Student: One target residue stands out at this site: a phenylalanine in a loop, with much of the binder gathered around it. The target is a DUF2147 domain-containing protein from an Alphaproteobacteria bacterium, and the binder is a minibinder of 64 residues.
Target sequence: MRRSLVLASMALLAAQASAQQPGVMGTWLTASGVAQVKIEPCADAKNGPVCGTIVGLINPKGPDGQVVAPDAATDYRNENAALRNRKVIGMPLIWGFKKTSDPNSFEDGHIYNGENGKTYTANISLQPDGKLRLRGYVGTPLFGETQVWTRVQ
Starting binder: QKLSKKELKKLYKKGMKAAKKYMKKNGVPDYAAVFEALRYFAKEKGMTYEEYVVVTYRRLLQLQ

Predicted complex (target, then binder):
Amino acid sequence: MRRSLVLASMALLAAQASAQQPGVMGTWLTASGVAQVKIEPCADAKNGPVCGTIVGLINPKGPDGQVVAPDAATDYRNENAALRNRKVIGMPLIWGFKKTSDPNSFEDGHIYNGENGKTYTANISLQPDGKLRLRGYVGTPLFGETQVWTRVQ
Amino acid sequence: QKLSKKELKKLYKKGMKAAKKYMKKNGVPDYAAVFEALRYFAKEKGMTYEEYVVVTYRRLLQLQ
């Protein structure tokens, strides 16, 4: 009787653990509220386990400071002239992460900042409250700043 | 309590010196990229660059 109850309890706990799914995956609203980012497995394995692309924009502004349609927003501040005409929707935002011992934490990736055309090193982790913590930095996380993104989907 | 202009400038100079020393000791190769990032982060936080360098200095002191 005791052995059977212990086995049933262990099986039930294992089933609950395996049902936990999305982690960092899904669609997120950026801290500024201007962009939605889809995080998913990278199409190219060379980019690591997780990639994020912009899938939505809220009142994006063009070079003259006027709001443009989301599908008309371009990456016009990019330092690489060949990329300046690309649409912001569909462009890569985060990539190149390494896994850690925590399946909800990734480090040493890249985050692109379309406001200044610069790419920073990034760490991301899922917070206990279900929000995404993202730290962008140069050289060391000490020279960095943290954003918190909220899940949309 | 806001720092006086003189106190802020003194701490800013200490913060710049400490950041450069840390970068040299820890092999951070692109000082210009770090300082450019700190200027951008200051803007995002609504701080002057000097104020944000003091924030960075305090972070560095906590590691000592």
């Amino acid at each position: 009787m005791r052995r059977s109850l212990v086995l049933a309890s262990m099986a039930l706990l294992a089933a609950q653990a395996s049902a936990q799914q999305p982690g960092v995956m899904g669609t997120w609203l950026t801290a500024s509220g201007v962009a939605q980012v889809k995080i998913e497995p990278c199409a190219d394995a060379k980019n690591g386990p997780v990639c994020g692309t912009i899938v939505g924009l809220i009142n994006p502004k063009g070079p003259d400071g006027q709001v443009v349609a989301p599908d008309a927003a371009t990456d016009y501040r990019n330092e690489n002239a060949a990329l300046r005409n690309r649409k912001v929707i569909g462009m890569p935002l985060i990539w190149g992460f390494k896994k850690t011992s925590d399946p909800n934490s990734f480090e040493d990736g890249h985050i692109y900042n379309g406001e200044n055309g610069k790419t920073y090193t990034a760490n991301i982790s899922l917070q206990p409250d279900g929000k995404l913590r993202l730290r962008g930095y140069v050289g060391t996380p000490l020279f960095g700043e943290t954003q918190v993104w909220t899940r949309v989907q | 309590q806001k720092l006086s202009k003189k106190e802020l400038k003194k701490l800013y100079k200490k913060g710049m010196k400490a950041a450069k020393k840390y970068m040299k000791k820890n092999g951070v190769p692109d000082y210009a990229a770090v300082f450019e990032a700190l200027r951008y982060f200051a803007k995002e936080k609504g701080m002057t660059y000097e104020e944000y360098v003091v924030v960075t200095y305090r972070r560095l002191l906590q590691l000592q």

Tutor: That phenylalanine is Phe143. In the starting model, the binder's Ala19, Tyr22 and Met23 on helix 1, Val34 and Leu38 on helix 2, and Thr56 on helix 3 all pack against it. Nearby, the target offers charged Lys118, Arg135 and Glu145. Both the structures and the verdicts on binding here are computed, not measured. Every change we discuss is in the binder.

Student: The first step is L38V + F41T, both on helix 2. What do the old residues do?

Tutor: Leu38 packs on the target's Phe143, and Phe41 on Gly144 and Glu145. With both changed, predicted binding is far weaker, so the starting design remains the best design so far. The model finds no dependable placement for the variant. Both new side chains are smaller, which probably costs contact, but the pair can't be separated.

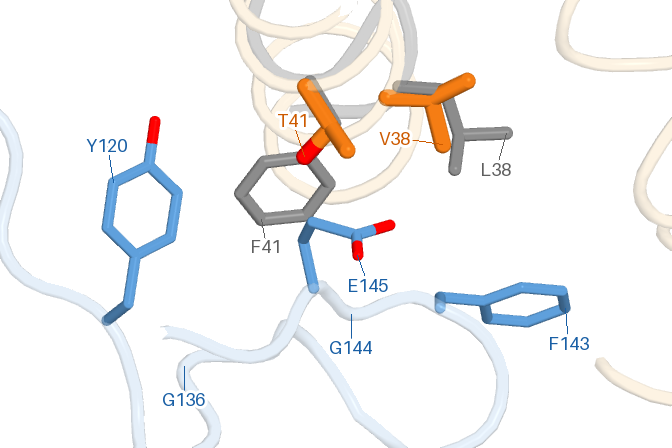
L38V + F41T beside the target's Phe143, Gly144 and Glu145, with old side chains gray, new ones orange and target residues blue. Only one of the repeated predictions is pictured each time, with dashes for its possible hydrogen bonds; some don't hold up in repeat predictions, and the text doesn't count them.

Student: Next comes A37K + Y40E, also on helix 2.

Tutor: Ala37 packs on the target's Tyr120 and Val138, while Tyr40 packs on Asn113 and Asn116 and hydrogen-bonds to Asn113. The double variant is predicted to bind much worse and is dropped. No trustworthy docked arrangement emerges. A likely reason is that charge replaces a small nonpolar group and an aromatic ring, though either change could be responsible.

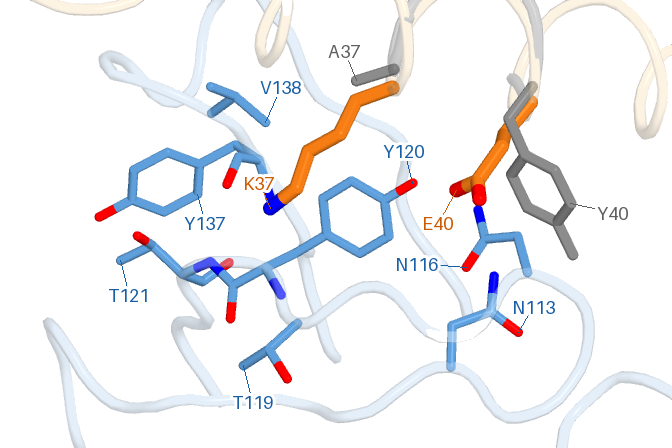
A37K + Y40E near the target's Asn113, Asn116, Tyr120 and Val138.

Student: What about A37P alone, at the same spot against Tyr120 and Val138?

Tutor: Predicted binding is sharply reduced, and the change isn't kept. Again the model can't place the binder reliably. Proline fits poorly in the middle of a helix, so the likely problem is the helix itself rather than the lost alanine contact.

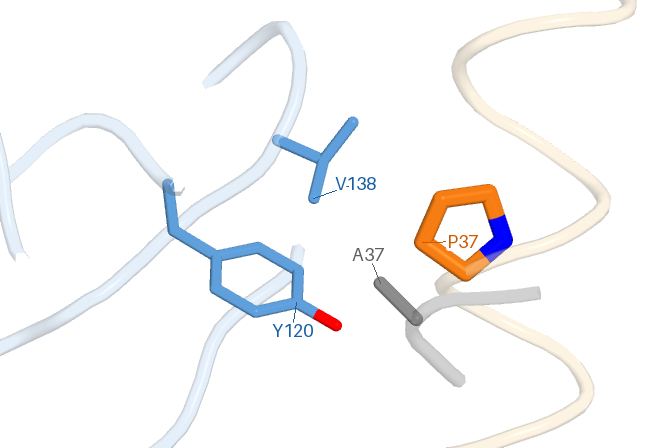
A37P near the target's Tyr120 and Val138.

Student: Then Y22Q + F41D. Tyr22 is on helix 1, and Phe41 still packs on Gly144 and Glu145.

Tutor: Tyr22 packs on the target's Thr140, Leu142 and Phe143. Losing both aromatics goes with far weaker predicted binding, so neither change is carried forward. The variant has no settled pose to inspect. Asp41 would probably be unwelcome near the target's Glu145, since both are negative, but the step doesn't show how much each change matters.

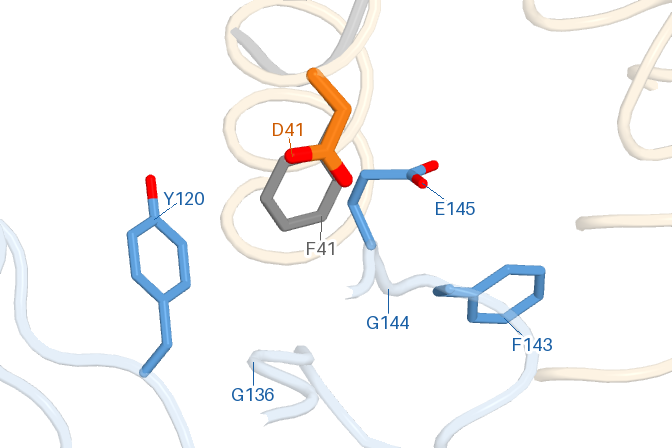
F41D, from the step with Y22Q, near the target's Phe143, Gly144 and Glu145.

Student: The next change is F41W: one aromatic for another, a larger one.

Tutor: Here predicted binding is stronger, and F41W joins the best design so far. Trp41 keeps Gly144 and Glu145 and also packs on the target's Tyr120, Gly136, Tyr137 and Phe143. The broader ring system probably covers more of this surface. There are costs: Ala37 loses Val138, Tyr52 loses its hydrogen bond to the backbone of Gly144, and Glu36 now lies near the target's Glu79, a like charge.

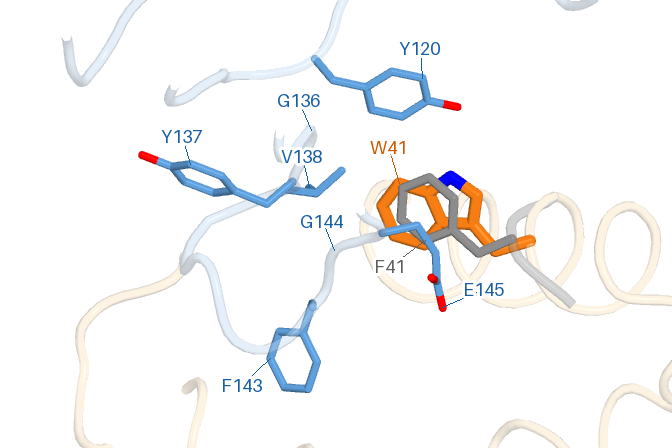
F41W among the target's Tyr120, Gly136, Tyr137, Phe143, Gly144 and Glu145.

Student: Y52F, on helix 3, removes only a hydroxyl. What does Tyr52 touch now?

Tutor: It packs on the target's Glu145 and hydrogen-bonds to it. For so small a change the effect is large: the variant is predicted to bind far worse, and Tyr52 stays. Phenylalanine keeps the ring but can't make that hydrogen bond, which probably matters beside a charged residue. With no reliable pose, the model can't show what else changes.

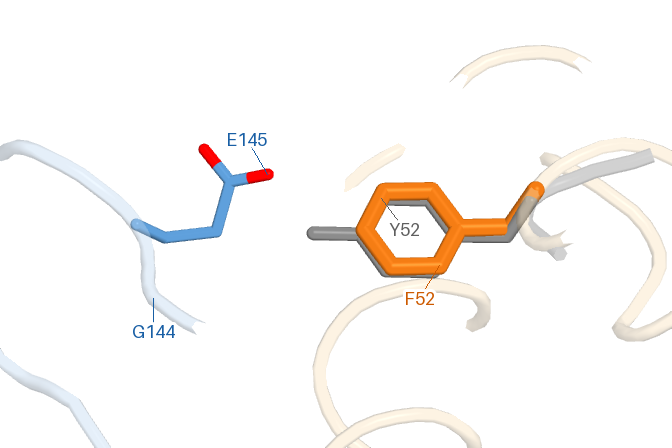
Y52F near the target's Gly144 and Glu145.

Student: Now V34S + E36N, back on helix 2.

Tutor: Val34 packs on the target's Val138 and Phe143. Glu36 packs on Lys118 and forms a salt bridge with it, despite sitting near Glu79. Predicted binding drops steeply, so both old residues remain. The interface can't be modelled with confidence. The step gives up a nonpolar side chain and a negative charge together, and both losses are plausible causes.

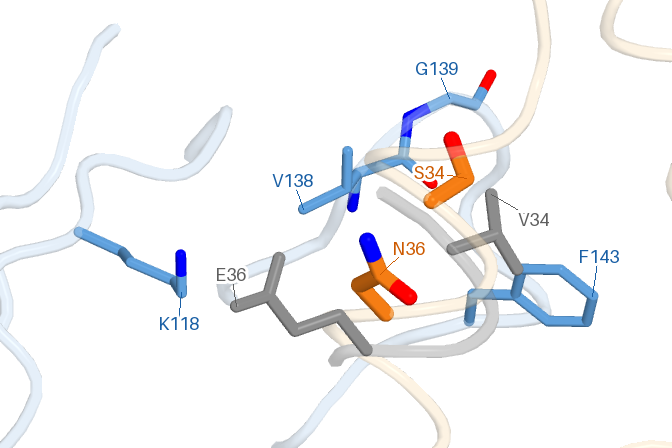
V34S + E36N near the target's Lys118, Val138 and Phe143.

Student: E36K + K45E reverses two charges on helix 2. Lys45 has a partner too, doesn't it?

Tutor: Yes, Lys45 packs on the target's Glu145 and forms a salt bridge with it, as Glu36 does with Lys118. Reversing both makes predicted binding much weaker, and the best design so far is unchanged. No convincing pose survives. Each reversal would set like charges against each other, Lys36 with Lys118 and Glu45 with Glu145, which is the likely trouble.

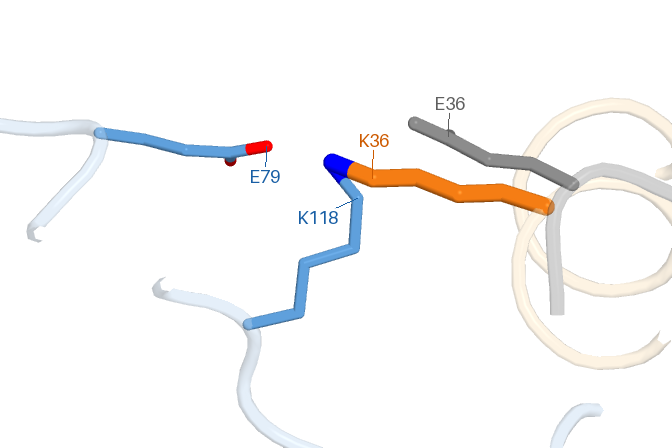
E36K, from the step with K45E, near the target's Glu79 and Lys118.

Student: Next is Y40F + Q62A. Tyr40 has its hydrogen bond to Asn113 to lose, as Tyr52 had one to Glu145.

Tutor: It does, and it also packs on the target's Asn116. Gln62, on helix 3, has no steady contact with the target. This time the variant is predicted to bind better, and both changes are carried forward. Phe40 packs on Asn113, Glu115 and Asn116, so the hydroxyl seems dispensable here. The step doesn't isolate Y40F, however, and Q62A could contribute in ways the contacts don't show. Leu63 loses its packing on Leu142.

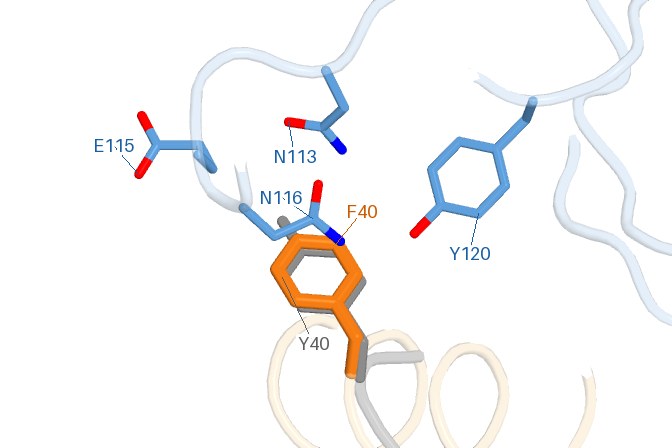
Y40F, from the step with Q62A, near the target's Asn113, Glu115 and Asn116.

Student: Then F40K. With the target's Glu115 nearby, could a positive charge help?

Tutor: Phe40 packs on Asn113, Glu115 and Asn116, so the idea is reasonable. Yet predicted binding is far weaker, and Phe40 stays. The model doesn't yield a dependable pose. Whatever lysine might gain from Glu115 apparently doesn't make up for the lost aromatic ring.

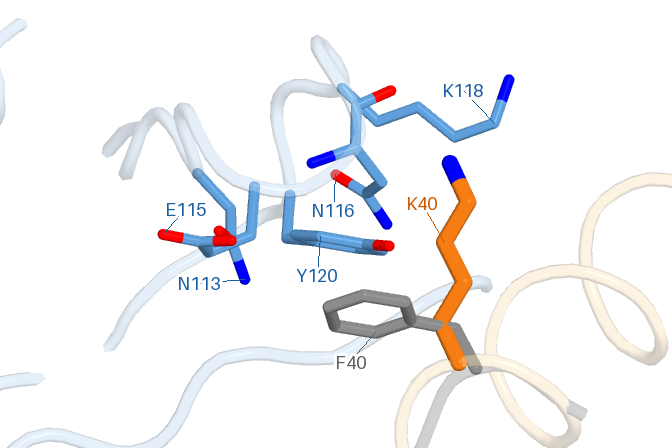
F40K near the target's Asn113, Glu115 and Asn116.

Student: V34F puts a bigger nonpolar group where Val34 packs on Val138 and Phe143.

Tutor: The prediction is much worse, and valine is retained. The binder has no well-defined placement in the model. Since phenylalanine is also nonpolar, its size is the likelier problem: there may be no room for it at this position.

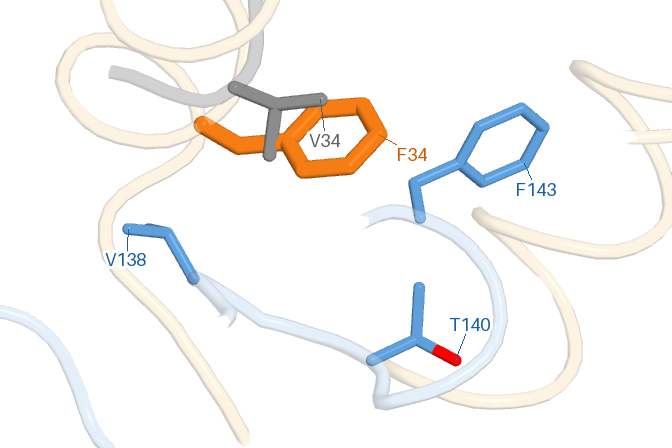
V34F near the target's Val138, Thr140 and Phe143.

Student: What happens with E36F, where the salt bridge to Lys118 is at stake?

Tutor: Predicted binding is weaker, though not by the large margins seen at many other steps, and Glu36 stays. Phe36 packs on the target's Asn116 and Lys118. Ala37 also gains packing on Tyr120, and Leu63 on Leu142. These extra contacts evidently don't compensate, probably because the charge pairing with Lys118 is gone.

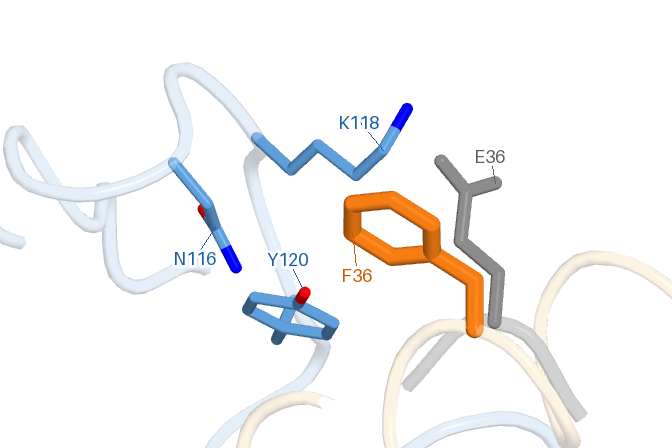
E36F near the target's Asn116, Lys118 and Tyr120.

Student: L63F, near the end of helix 3, is next. Leu63 has only a slight contact with the target's Leu142.

Tutor: The larger residue is predicted to bind worse, so leucine is kept. Phe63 does pack on Leu142, Leu60 gains packing on Phe143, and Tyr22 gains a hydrogen bond to Thr140. The contacts therefore don't explain the decline.

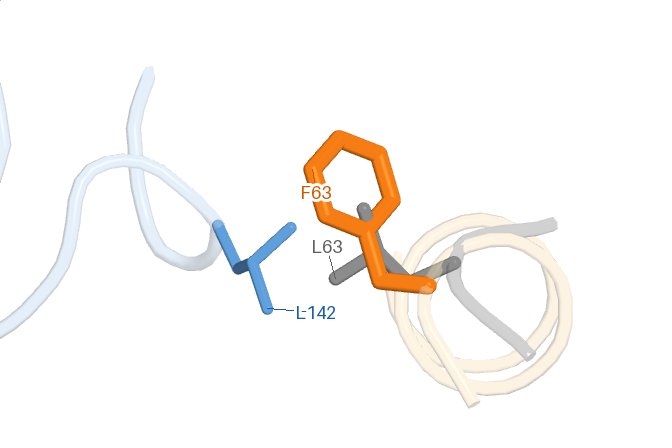
L63F near the target's Leu142.

Student: A37E returns to the alanine, which now makes only light contact with Tyr120 and Val138.

Tutor: Light contact or not, predicted binding is greatly reduced, and Ala37 remains. The model loses any firm placement. Glutamate is both larger and charged, and either property could be unsuitable beside a tyrosine and a valine.

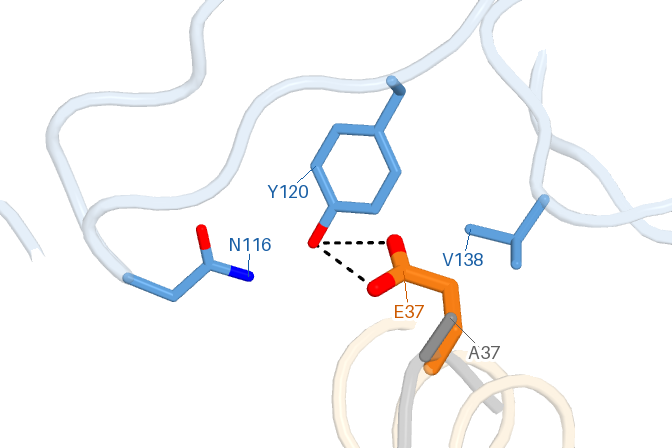
A37E near the target's Asn116, Tyr120 and Val138.

Student: W41M swaps the tryptophan for a flexible nonpolar chain. Trp41 still packs on Tyr120, Gly136, Tyr137, Phe143, Gly144 and Glu145.

Tutor: Methionine is predicted to bind far worse, and Trp41 stays in the best design so far. No clear pose is left to compare. Being nonpolar is apparently not enough here; the broad aromatic surface is probably what counts.

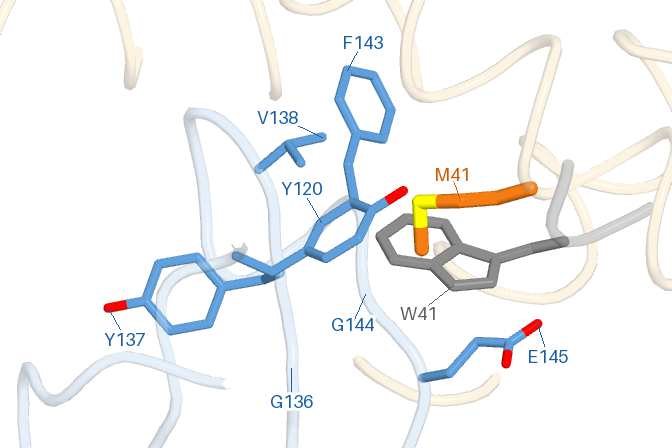
W41M among the target's Tyr120, Gly136, Tyr137, Phe143, Gly144 and Glu145.

Student: M23I + E44Q looks mild. Met23 packs on Phe143, and Glu44 on helix 2 only brushes Asn113.

Tutor: Even so, predicted binding is reduced, and neither change is kept. Ile23 still packs on Phe143, Gln44 lightly meets Asn113 and Glu115, and Leu63 regains packing on Leu142. Nothing in these contacts accounts for the result, and the two changes aren't separated.

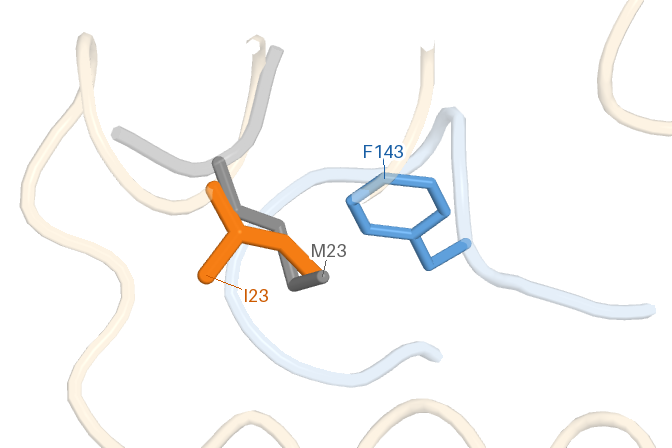
M23I, from the step with E44Q, near the target's Phe143.

Student: L60V + L63Y alters two helix 3 residues near Leu142. Leu60 packs on it, while Leu63 scarcely reaches it.

Tutor: The pair is predicted to bind much worse, so both leucines stay. Locally the contacts look good: Val60 packs on Leu142 and Phe143, and Tyr63 on Leu142. Elsewhere, Lys45 loses its packing on Glu145, and Arg59 loses its salt bridge with Glu145 and its hydrogen bond to the backbone of Gly144. That weaker hold on Glu145 may be the reason, but neither change can be singled out.

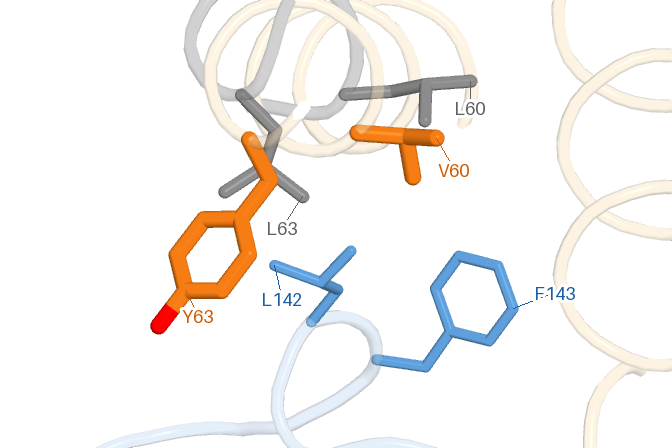
L60V + L63Y near the target's Leu142 and Phe143.

Student: Now A19L, on helix 1, where the small Ala19 packs on Phe143.

Tutor: Predicted binding is improved, and A19L is carried forward. Leu19 still packs on Phe143, and its larger nonpolar side chain probably does so more fully. Tyr22 gains a hydrogen bond to Thr140, while Arg59 loses the one to the backbone of Gly144.

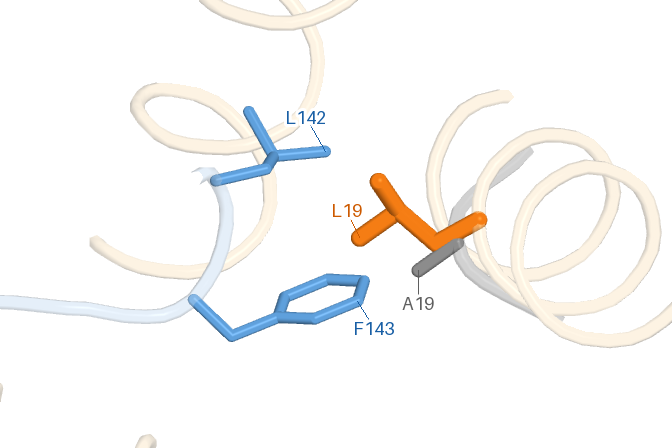
A19L near the target's Leu142 and Phe143.

Student: And K45Y + R59Q? Both old residues form salt bridges with Glu145, though Arg59 also lies near the target's Arg135.

Tutor: Predicted binding falls a long way, and the change is rejected. The binder shifts on the target, neither Tyr45 nor Gln59 keeps a steady contact, and Tyr52 loses its hydrogen bond to Glu145. Removing two positive charges that face Glu145 is the likely cause, although their shares remain unknown.

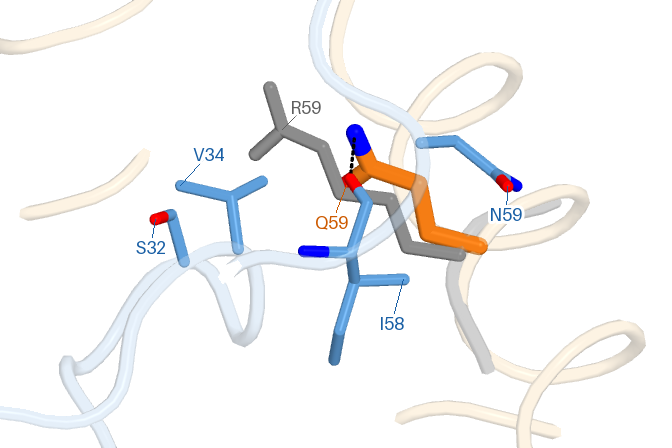
R59Q, from the step with K45Y, with the old binder laid onto the new pose, near the target's Ser32, Val34, Ile58 and Asn59.

Student: So which design is the overall best?

Tutor: The one carrying A19L, Y40F, F41W and Q62A, which is predicted to bind far better than the start.
Final binder: QKLSKKELKKLYKKGMKALKKYMKKNGVPDYAAVFEALRFWAKEKGMTYEEYVVVTYRRLLALQ

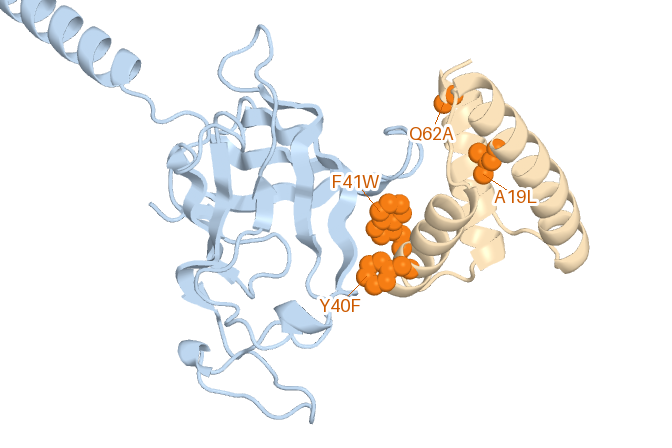
The whole final complex, with the target pale blue, the binder pale orange and the side chains that differ from the start as orange spheres.

Student: What does this target want from a binder, then?

Tutor: The predictions favor a nonpolar and aromatic core around Phe143. Position 41 carries much of it and wants a broad aromatic: tryptophan does better than phenylalanine, and methionine does far worse. Position 19 favors leucine over alanine. Position 34 appears to want valine's modest size, since phenylalanine fares badly; serine does too, but only alongside another change. Position 37 should stay small and helix-friendly, avoiding proline and glutamate, and probably lysine.

Around that core, charges need matching. Glu36 suits Lys118, and even a phenylalanine that packs there is predicted to be worse. Lys45 and Arg59 both face Glu145, and the paired changes suggest keeping them positive. Tyr52 needs its hydroxyl beside Glu145, whereas position 40 seems content with phenylalanine, though that gain is shared with Q62A, and lysine there does poorly.

Student: And the edges?

Tutor: Keep Leu63, since phenylalanine there is predicted to bind worse despite better packing. Positions 22, 23, 38 and 60 were changed only in combination, so their lessons are tentative. More contact is not always better: what counts is whether size and charge suit the target residues nearby.